Client: Which surface of human interferon-induced very large GTPase 1 (GVINP1) does this nanobody cover?

Target: DKRLFVLSILGLQSSGKSTVLNALFGLQFTVSAGKCTQGAYMQLLKVEETFTEELGFDFVLAVDTEGLRAPEHSNKSKDRDNELVTFVIGLANLTLINIFGENPSEMQDILQIVVQAFLRMKQVKIFPSCLFVHQNVGEATATDQTMDGRRRLEQKLDEMAAIAAEQEQCLDVTCFSDVIRFDVNTHVYYFAHLWDGNPPMAPPNPRYSHNVQQLKSRILMTATQESRGNIMKISDVKSRVQ

Starting nanobody: QVQLQESGGGLVQPGSSLRLSCAASGFTFDYYGMHWVRQAPGKGPEWVSSISKSGGYTRYATSVKGRFSISRDNPSKTLYLQMNSLRPEDSAVYYCAAGFVYDSSGHPDYRGQGTQVTVSS

This is the structural model for those sequences.
Amino acid sequence: DKRLFVLSILGLQSSGKSTVLNALFGLQFTVSAGKCTQGAYMQLLKVEETFTEELGFDFVLAVDTEGLRAPEHSNKSKDRDNELVTFVIGLANLTLINIFGENPSEMQDILQIVVQAFLRMKQVKIFPSCLFVHQNVGEATATDQTMDGRRRLEQKLDEMAAIAAEQEQCLDVTCFSDVIRFDVNTHVYYFAHLWDGNPPMAPPNPRYSHNVQQLKSRILMTATQESRGNIMKISDVKSRVQ
Amino acid sequence: QVQLQESGGGLVQPGSSLRLSCAASGFTFDYYGMHWVRQAPGKGPEWVSSISKSGGYTRYATSVKGRFSISRDNPSKTLYLQMNSLRPEDSAVYYCAAGFVYDSSGHPDYRGQGTQVTVSS
């Protein structure tokens, strides 16, 4: 029976999510493995045989989701998004939260849904890992720019955690770090624009490639740590998704 | 910037030995499994050997098993391929590659520019 590391990605814009998955794995992410639930889409990636004993897993299950709808549309649409996010976060060993561009409304929509889902996981004593990926921002070459962005994200996450804690009546939660293990300095990755200039005349942006390498390294580190106690077998995952 | 630079290729006679090196930079070398892949003119790429991130696990293509030995030195960020008892069919450009997910099409995360090995009398 084969061991499975489950990696999922969530976000409001599916094209940005696919770009991250393609950049991380070097694959045209084609959905051929079949759909296990409404709105979730899965693909198996085989780990090269030489590495499986050291990594502690044999496959990576990449889980992509349909774009989440903005919560201002309806309560019924929000309930469906919350159910999908809760399922995906509960299934995954590591969830990437994809935020595309600098649209404040999109950021707030994503954070609201995600924070509530992680709070619900905490209540049932499930503690998945989480990383934030903020794509298509301006050049992140100056430390002050990234530090200001990190500070703003942390403040927003803490605000959302406090709101969610009041709604769920969780007295022990006052900030996002009370909800999950999180450090804004190590759990947030910023990606520059894919192209340095206007396609097709522009070359690929070298800072985007560097950001991808940094994220790949963190995913691998997280997967290795998870293999020490939290890795499921394929049969167990099939059971849970059916 | 990720860079993989192969060296140590050359023209040798059958039965000779060569040692290839691959200097790596721009990524966390210790986190990646490494590979050697070769490509002869007019043919597709052929996997030669792989080594795990710690160096504790290795694997070889049937055609080179017993003759080639892969190793790595993580402090110096260098990958090696010791090639003994070389044959004319080993003639190819040898590429160093990095990645842990490796499909049948041979697309690793990173690959170098290659070093030419030619075995002929």
């Amino acid at each position: 029976d084969k061991r499975l590391f489950v990696l999922s990605i969530l976000g409001l814009q599916s094209s940005g999510k696919s770009t991250v998955l393609n950049a991380l794995f070097g694959l045209q992410f084609t959905v051929s493995a079949g759909k296990c639930t409404q709105g979730a889409y899965m693909q198996l990636l085989k780990v090269e045989e030489t590495f499986t004993e050291e990594l502690g897993f044999d496959f990576v299950l990449a889980v992509d989701t349909e774009g989440l709808r903005a919560p201002e549309h309806s309560n019924k649409s929000k309930d469906r998004d919350n159910e999908l996010v809760t399922f995906v976060i509960g299934l995954a060993n590591l969830t990437l939260i994809n935020i595309f561009g600098e649209n404040p409304s999109e950021m707030q929509d994503i954070l609201q849904i995600v924070v509530q889902a992680f709070l619900r996981m905490k209540q049932v004593k499930i503690f998945p890992s989480c990383l934030f990926v903020h794509q298509n921002v301006g050049e992140a070459t100056a430390t002050d720019q990234t530090m200001d962005g990190r500070r703003r994200l942390e403040q927003k996450l803490d605000e959302m955690a406090a709101i969610a804690a009041e709604q769920e009546q969780c007295l022990d939660v006052t900030c996002f770090s009370d909800v999950i293990r999180f450090d804004v300095n190590t759990h947030v990755y910023y990606f520059a624009h894919l192209w340095d200039g206007n396609p097709p005349m522009a070359p690929p942006n070298p800072r985007y490639s560097h950001n991808v390498q940094q994220l790949k390294s963190r995913i691998l580190m997280t997967a290795t740590q998870e293999s020490r106690g939290n890795i499921m077998k394929i049969s167990d995952v099939k059971s849970r998704v059916q | 910037q990720v860079q993989l630079q192969e060296s140590g290729g050359g023209l040798v006679q059958p039965g000779s030995s060569l040692r290839l090196s691959c200097a790596a930079s721009g990524f966390t070398f210790d986190y990646y499994g490494m590979h050697w892949v070769r490509q002869a003119p007019g043919k597709g790429p052929e996997w030669v050997s792989s080594i795990s991130k710690s160096g504790g696990y290795t694997r070889y293509a049937t055609s080179v098993k017993g003759r080639f030995s892969i190793s790595r030195d993580n402090p110096s960020k260098t990958l090696y391929l010791q090639m003994n008892s070389l044959r004319p069919e080993d003639s190819a450009v040898y590429y160093c590659a990095a990645g842990f997910v490796y499909d049948s099409s041979g697309h690793p995360d990173y690959r170098g520019q290659g070093t030419q090995v030619t075995v002929s009398s």

Consultant: It covers an acidic stretch from Glu48 to Glu54, neighbouring hydrophobic residues, and a helix bearing Gln213, Lys216 and Leu220. Numbering is sequential along each chain. All structures and binding effects here are computed predictions, not measurements.

Client: Say we engineer Arg59Lys/Val101Leu/His107Ser into the binder. Gain, loss, or no real change?

Consultant: A large predicted loss. Binder Arg59 starts with a salt bridge to target Glu48 and a hydrogen bond to Thr50, while the other two positions contribute little contact. The mutant cannot be placed reliably, leaving the cause unresolved.

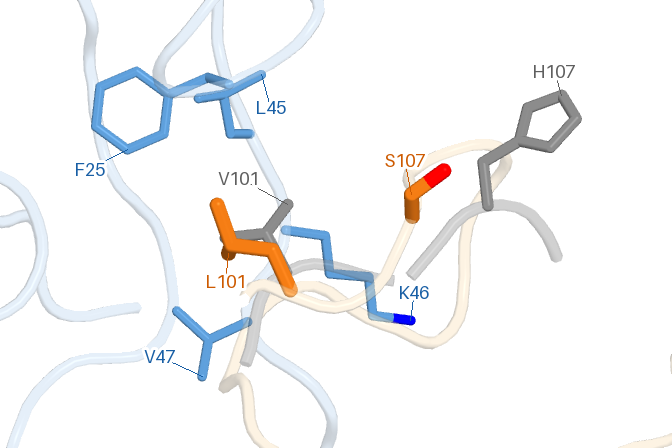
Val101Leu/His107Ser near target Leu45 and Lys46, with old side chains gray, new ones orange and target residues blue. Throughout, dashed lines are the polar contacts of just the one model drawn; a bond that most other predictions lack is treated as absent in the text.

Client: Say whether Phe27Asn/Lys53Asn raises binding.

Consultant: It doesn't; predicted binding falls sharply. Binder Lys53 hydrogen-bonds to target Glu54 and Thr224. Binder Phe27 lacks steady contact, though it might support its own loop. With no dependable mutant pose, either mutation could be responsible.

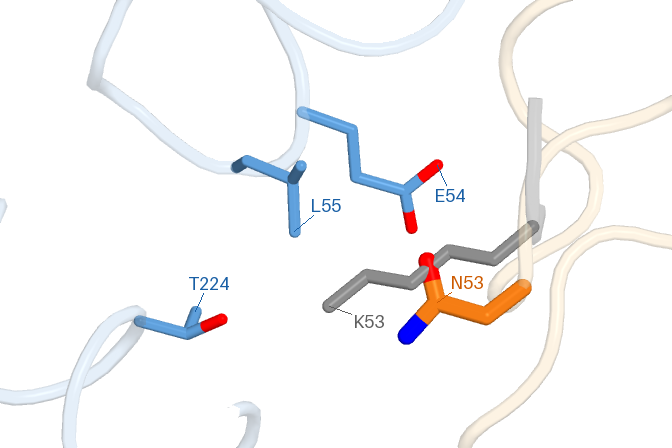
Lys53Asn with target Glu54, Leu55 and Thr224.

Client: Does Phe100Ile/Val101Phe enhance binding?

Consultant: Yes, it enhances predicted binding and becomes the incumbent, the design we build on. In CDR3, Ile100 keeps the backbone hydrogen bond to target Glu48 and similar hydrophobic contacts. Where Val101 only grazes target Lys46, Phe101 lies against Phe25, Leu45, Lys46, Val47 and Val60. Covering that largely nonpolar patch plausibly helps, though the mutations aren't separated.

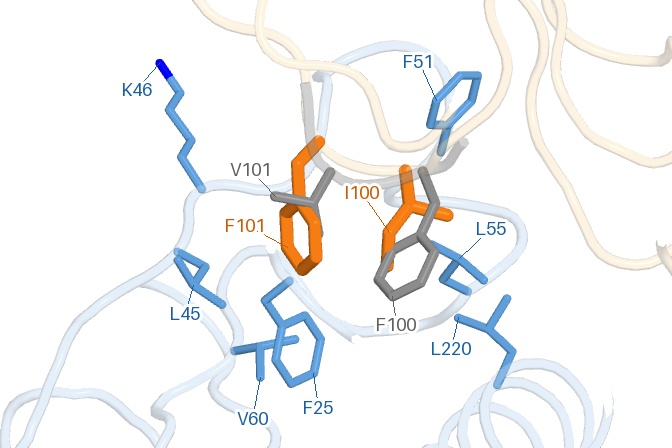
Phe100Ile/Val101Phe with target Phe25, Leu45, Phe51 and Leu220.

Client: What would you expect Ile100Leu/Asp103Ser to do to binding strength?

Consultant: Probably nothing, by prediction, so the incumbent stays. Leu100 retains the backbone bond and target Leu55 and Leu220, which apparently suffices despite losing Val47, Phe51 and Phe57. Binder position 103 has no steady contact either way.

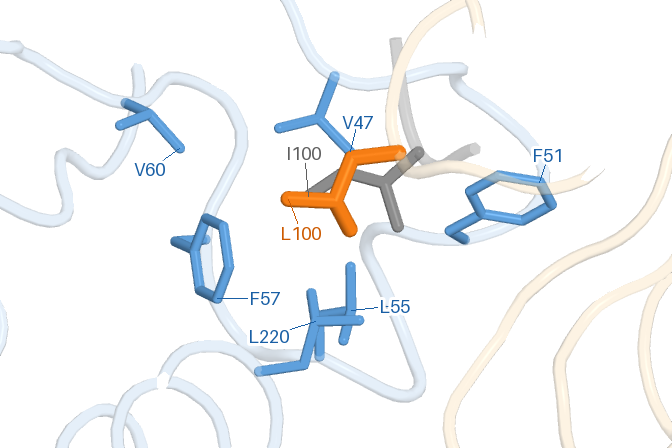
Ile100Leu with target Val47, Phe51, Leu55 and Leu220.

Client: Quick check on Phe101Leu/His107Ser: gain, loss, or wash?

Consultant: A predicted loss. Of the ring's target partners, Leu101 keeps only Leu45, while binder position 107 stays disengaged. Thinner coverage of the patch is the likely, though unisolated, cause.

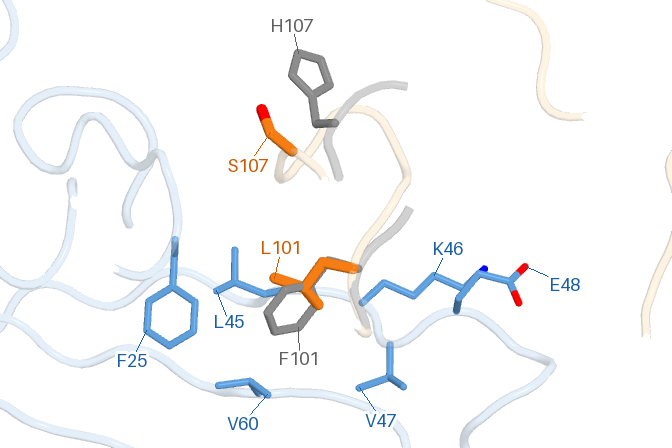
Phe101Leu/His107Ser with target Phe25, Leu45 and Val60.

Client: Would Arg59Lys/Phe101Met/His107Ser disrupt binding?

Consultant: Yes, modelled binding weakens. Met101 reaches target Phe25, Leu45 and Val60 but misses Lys46 and Val47. In CDR2, Lys59 trades arginine's bonds to target Glu48 and Thr50 for a salt bridge to Glu49. Either change could hurt; binder Ser107 again finds no partner.

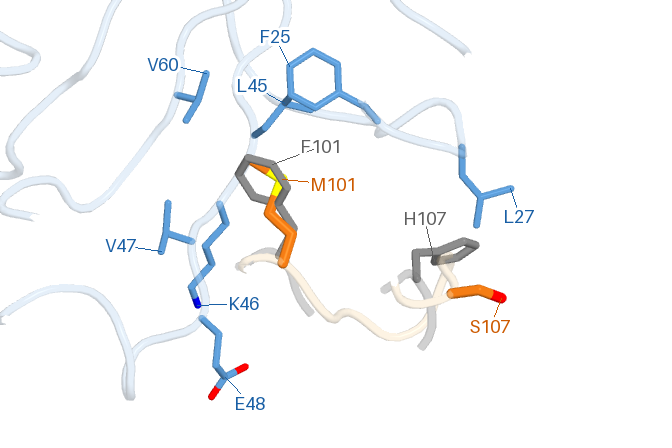
Phe101Met/His107Ser with target Phe25, Leu45 and Val60.

Client: Say we introduce Gly26Gln/Thr28Ser. Gain, loss, or no real change?

Consultant: No real change is predicted, so neither is kept. Both CDR1 positions look peripheral: Gln26 loses a faint contact with target Gln213, and Ser28, like threonine, skims Ser217, now also Met221.

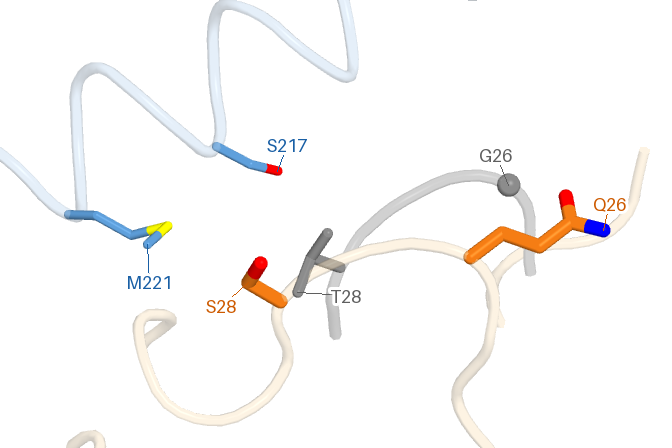
Gly26Gln/Thr28Ser with target Ser217 and Met221.

Client: Say whether Ser50Tyr raises binding.

Consultant: It doesn't; it greatly lowers predicted binding. The binder's small Ser50 sits against target Thr50 and Phe51, probably leaving no room for a ring. The mutant has no trustworthy pose to confirm that.

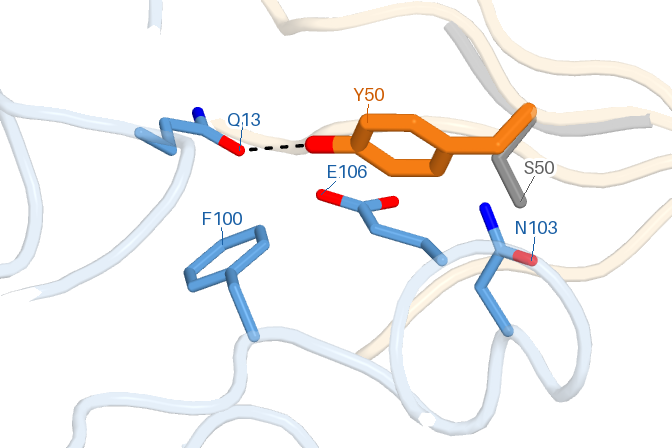
Ser50Tyr with target Gln13, Phe100, Asn103 and Glu106, the old binder overlaid on the new pose.

Client: Does Phe101Leu/Tyr102Thr enhance binding?

Consultant: Yes, slightly, in the prediction, making it the incumbent. Leu101 holds only target Leu45 and Val47. But where Tyr102 merely brushes target Glu48, Thr102 rests against it and pairs backbones with Lys46, to which binder Ser105 also hydrogen-bonds. Threonine favors extended backbones, and these bonds may offset the missing ring.

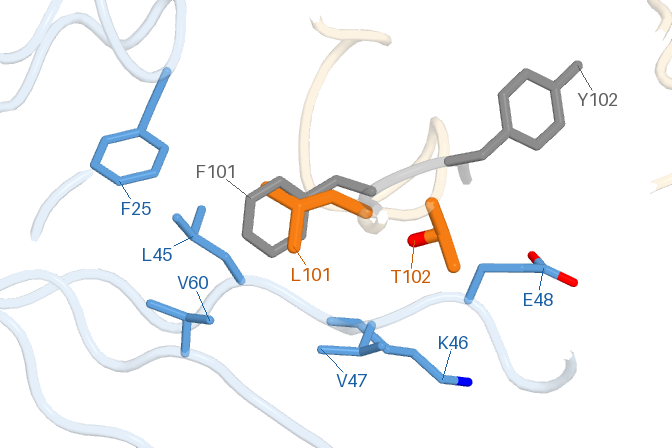
Phe101Leu/Tyr102Thr with target Leu45, Lys46, Val47 and Glu48.

Client: What would you expect from Asp30Ser/Arg59Asn/His107Glu?

Consultant: I'd expect weaker binding. The modelled pose changes, with Asn59 bonding to target Leu171's backbone in place of arginine's links to Glu48 and Thr50. Binder positions 30 and 107 have little or no contact before or after, so losing arginine's charge and reach seems the likeliest cause.

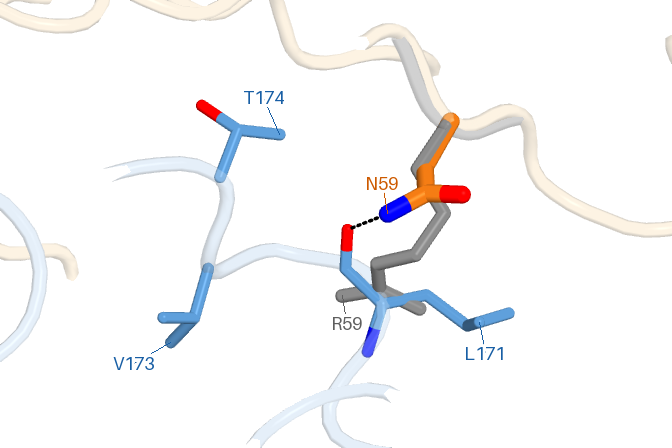
Arg59Asn with target Leu171, Val173 and Thr174, the old binder overlaid on the new pose.

Client: Quick check on His107Arg: gain, loss, or wash?

Consultant: A predicted wash, so histidine stays. It only grazes target Gly26, whereas arginine hydrogen-bonds to Phe25's backbone. Meanwhile CDR2 loses some packing against target Glu54, perhaps cancelling any benefit.

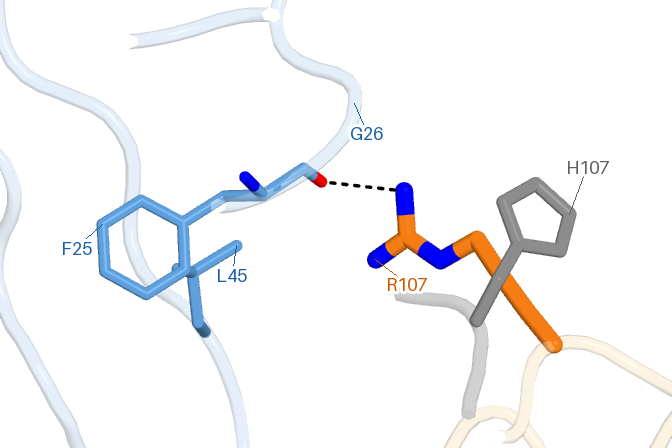
His107Arg with target Phe25, Gly26 and Leu45.

Client: Would Ala98Arg/Leu101Phe disrupt binding?

Consultant: No, predicted binding improves slightly, and this becomes the incumbent. Phe101 regains target Phe25, Lys46 and Val60. Unlike alanine, Arg98 reaches the target, hydrogen-bonding to Gln213, albeit near the like-charged Lys216. Binder Tyr32 gains a bond to target Ser217, while Ile100 loses target Phe51 and Leu55. These trade-offs may limit the pair's gain.

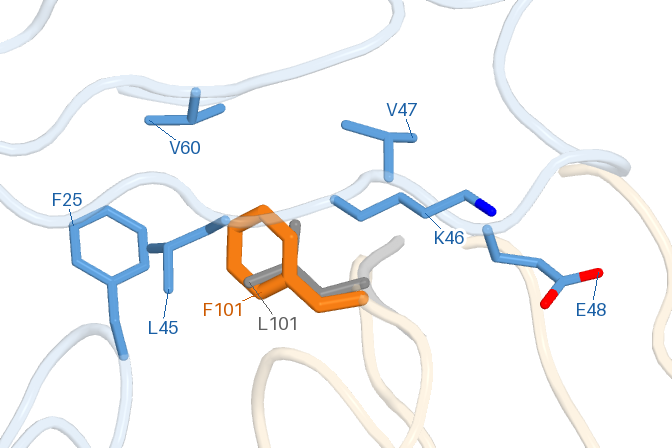
Leu101Phe with target Phe25, Leu45, Lys46 and Val60.

Client: Say we add Ser54His/Gly99Ile/Ser105Glu. Gain, loss, or no real change?

Consultant: A large predicted loss, with no reliable pose. In the incumbent, Ser54 hydrogen-bonds to target Glu54, Gly99 skims target Phe51, and Ser105 skims target Gln43 and Lys46. Each replacement is bulkier, so crowding is plausible, but its source is unclear.

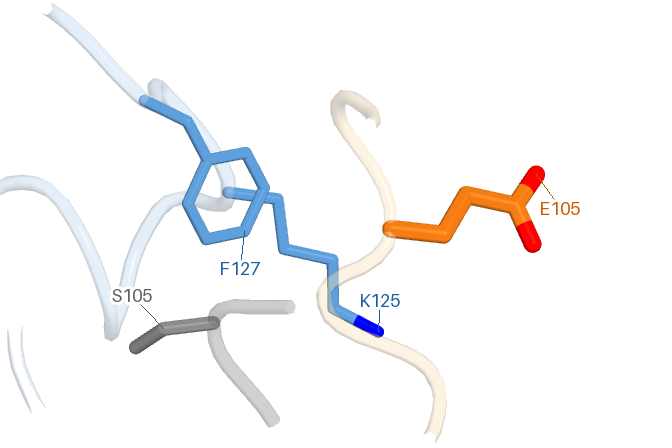
Ser105Glu with target Lys125 and Phe127, the old binder overlaid on the new pose.

Client: Say whether Tyr32Trp/Ser50Tyr raises binding.

Consultant: It doesn't; computed binding drops steeply, and no convincing pose emerges. The incumbent's Tyr32 engages target Ser217 and Leu220, and its Ser50 meets target Glu48 and Thr50. Ser50Tyr alone fares similarly, so tryptophan's effect is unknown.

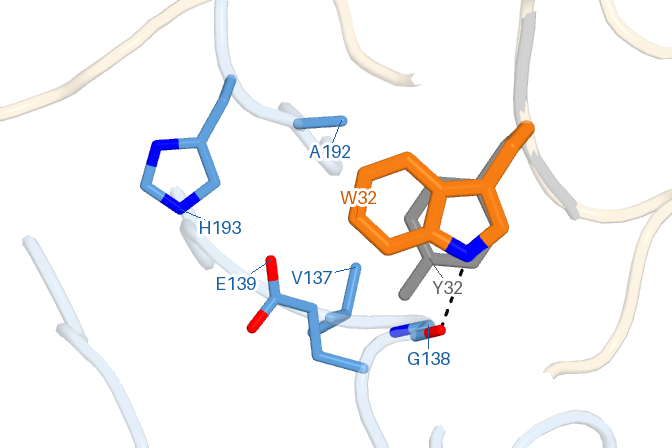
Tyr32Trp with target Val137, Glu139 and His193, the old binder overlaid on the new pose.

Client: Which design comes out best?

Consultant: The one carrying Ala98Arg/Phe100Ile/Val101Phe/Tyr102Thr. It is predicted to bind far better than the start, with moderate confidence in its interface.

Final nanobody: QVQLQESGGGLVQPGSSLRLSCAASGFTFDYYGMHWVRQAPGKGPEWVSSISKSGGYTRYATSVKGRFSISRDNPSKTLYLQMNSLRPEDSAVYYCARGIFTDSSGHPDYRGQGTQVTVSS

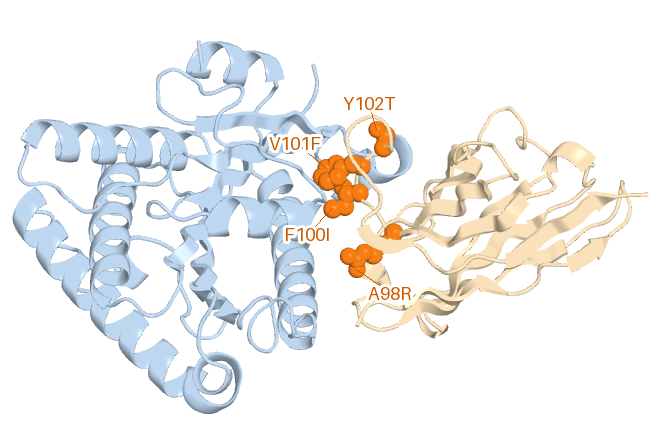
The final complex, target pale blue and binder pale orange, with side chains that differ from the start as orange spheres.

Client: What does this target want from a binder?

Consultant: The predictions favor a CDR3 combining hydrophobic packing with backbone pairing: isoleucine or leucine at 100 against target Leu220, phenylalanine at 101 over target Phe25, Leu45 and Val60, and threonine at 102 alongside target Lys46. Binder Arg98 may help at target Gln213, though it never appears alone.

They also favor keeping binder Arg59 for target Glu48 and Thr50, and the hydrogen-bonding Ser52, Lys53 and Ser54 around target Glu54. Avoid a bulky ring at binder position 50. Replacing binder residues 53, 54, 59 or 99 also looks risky, although that evidence comes only from combined mutations.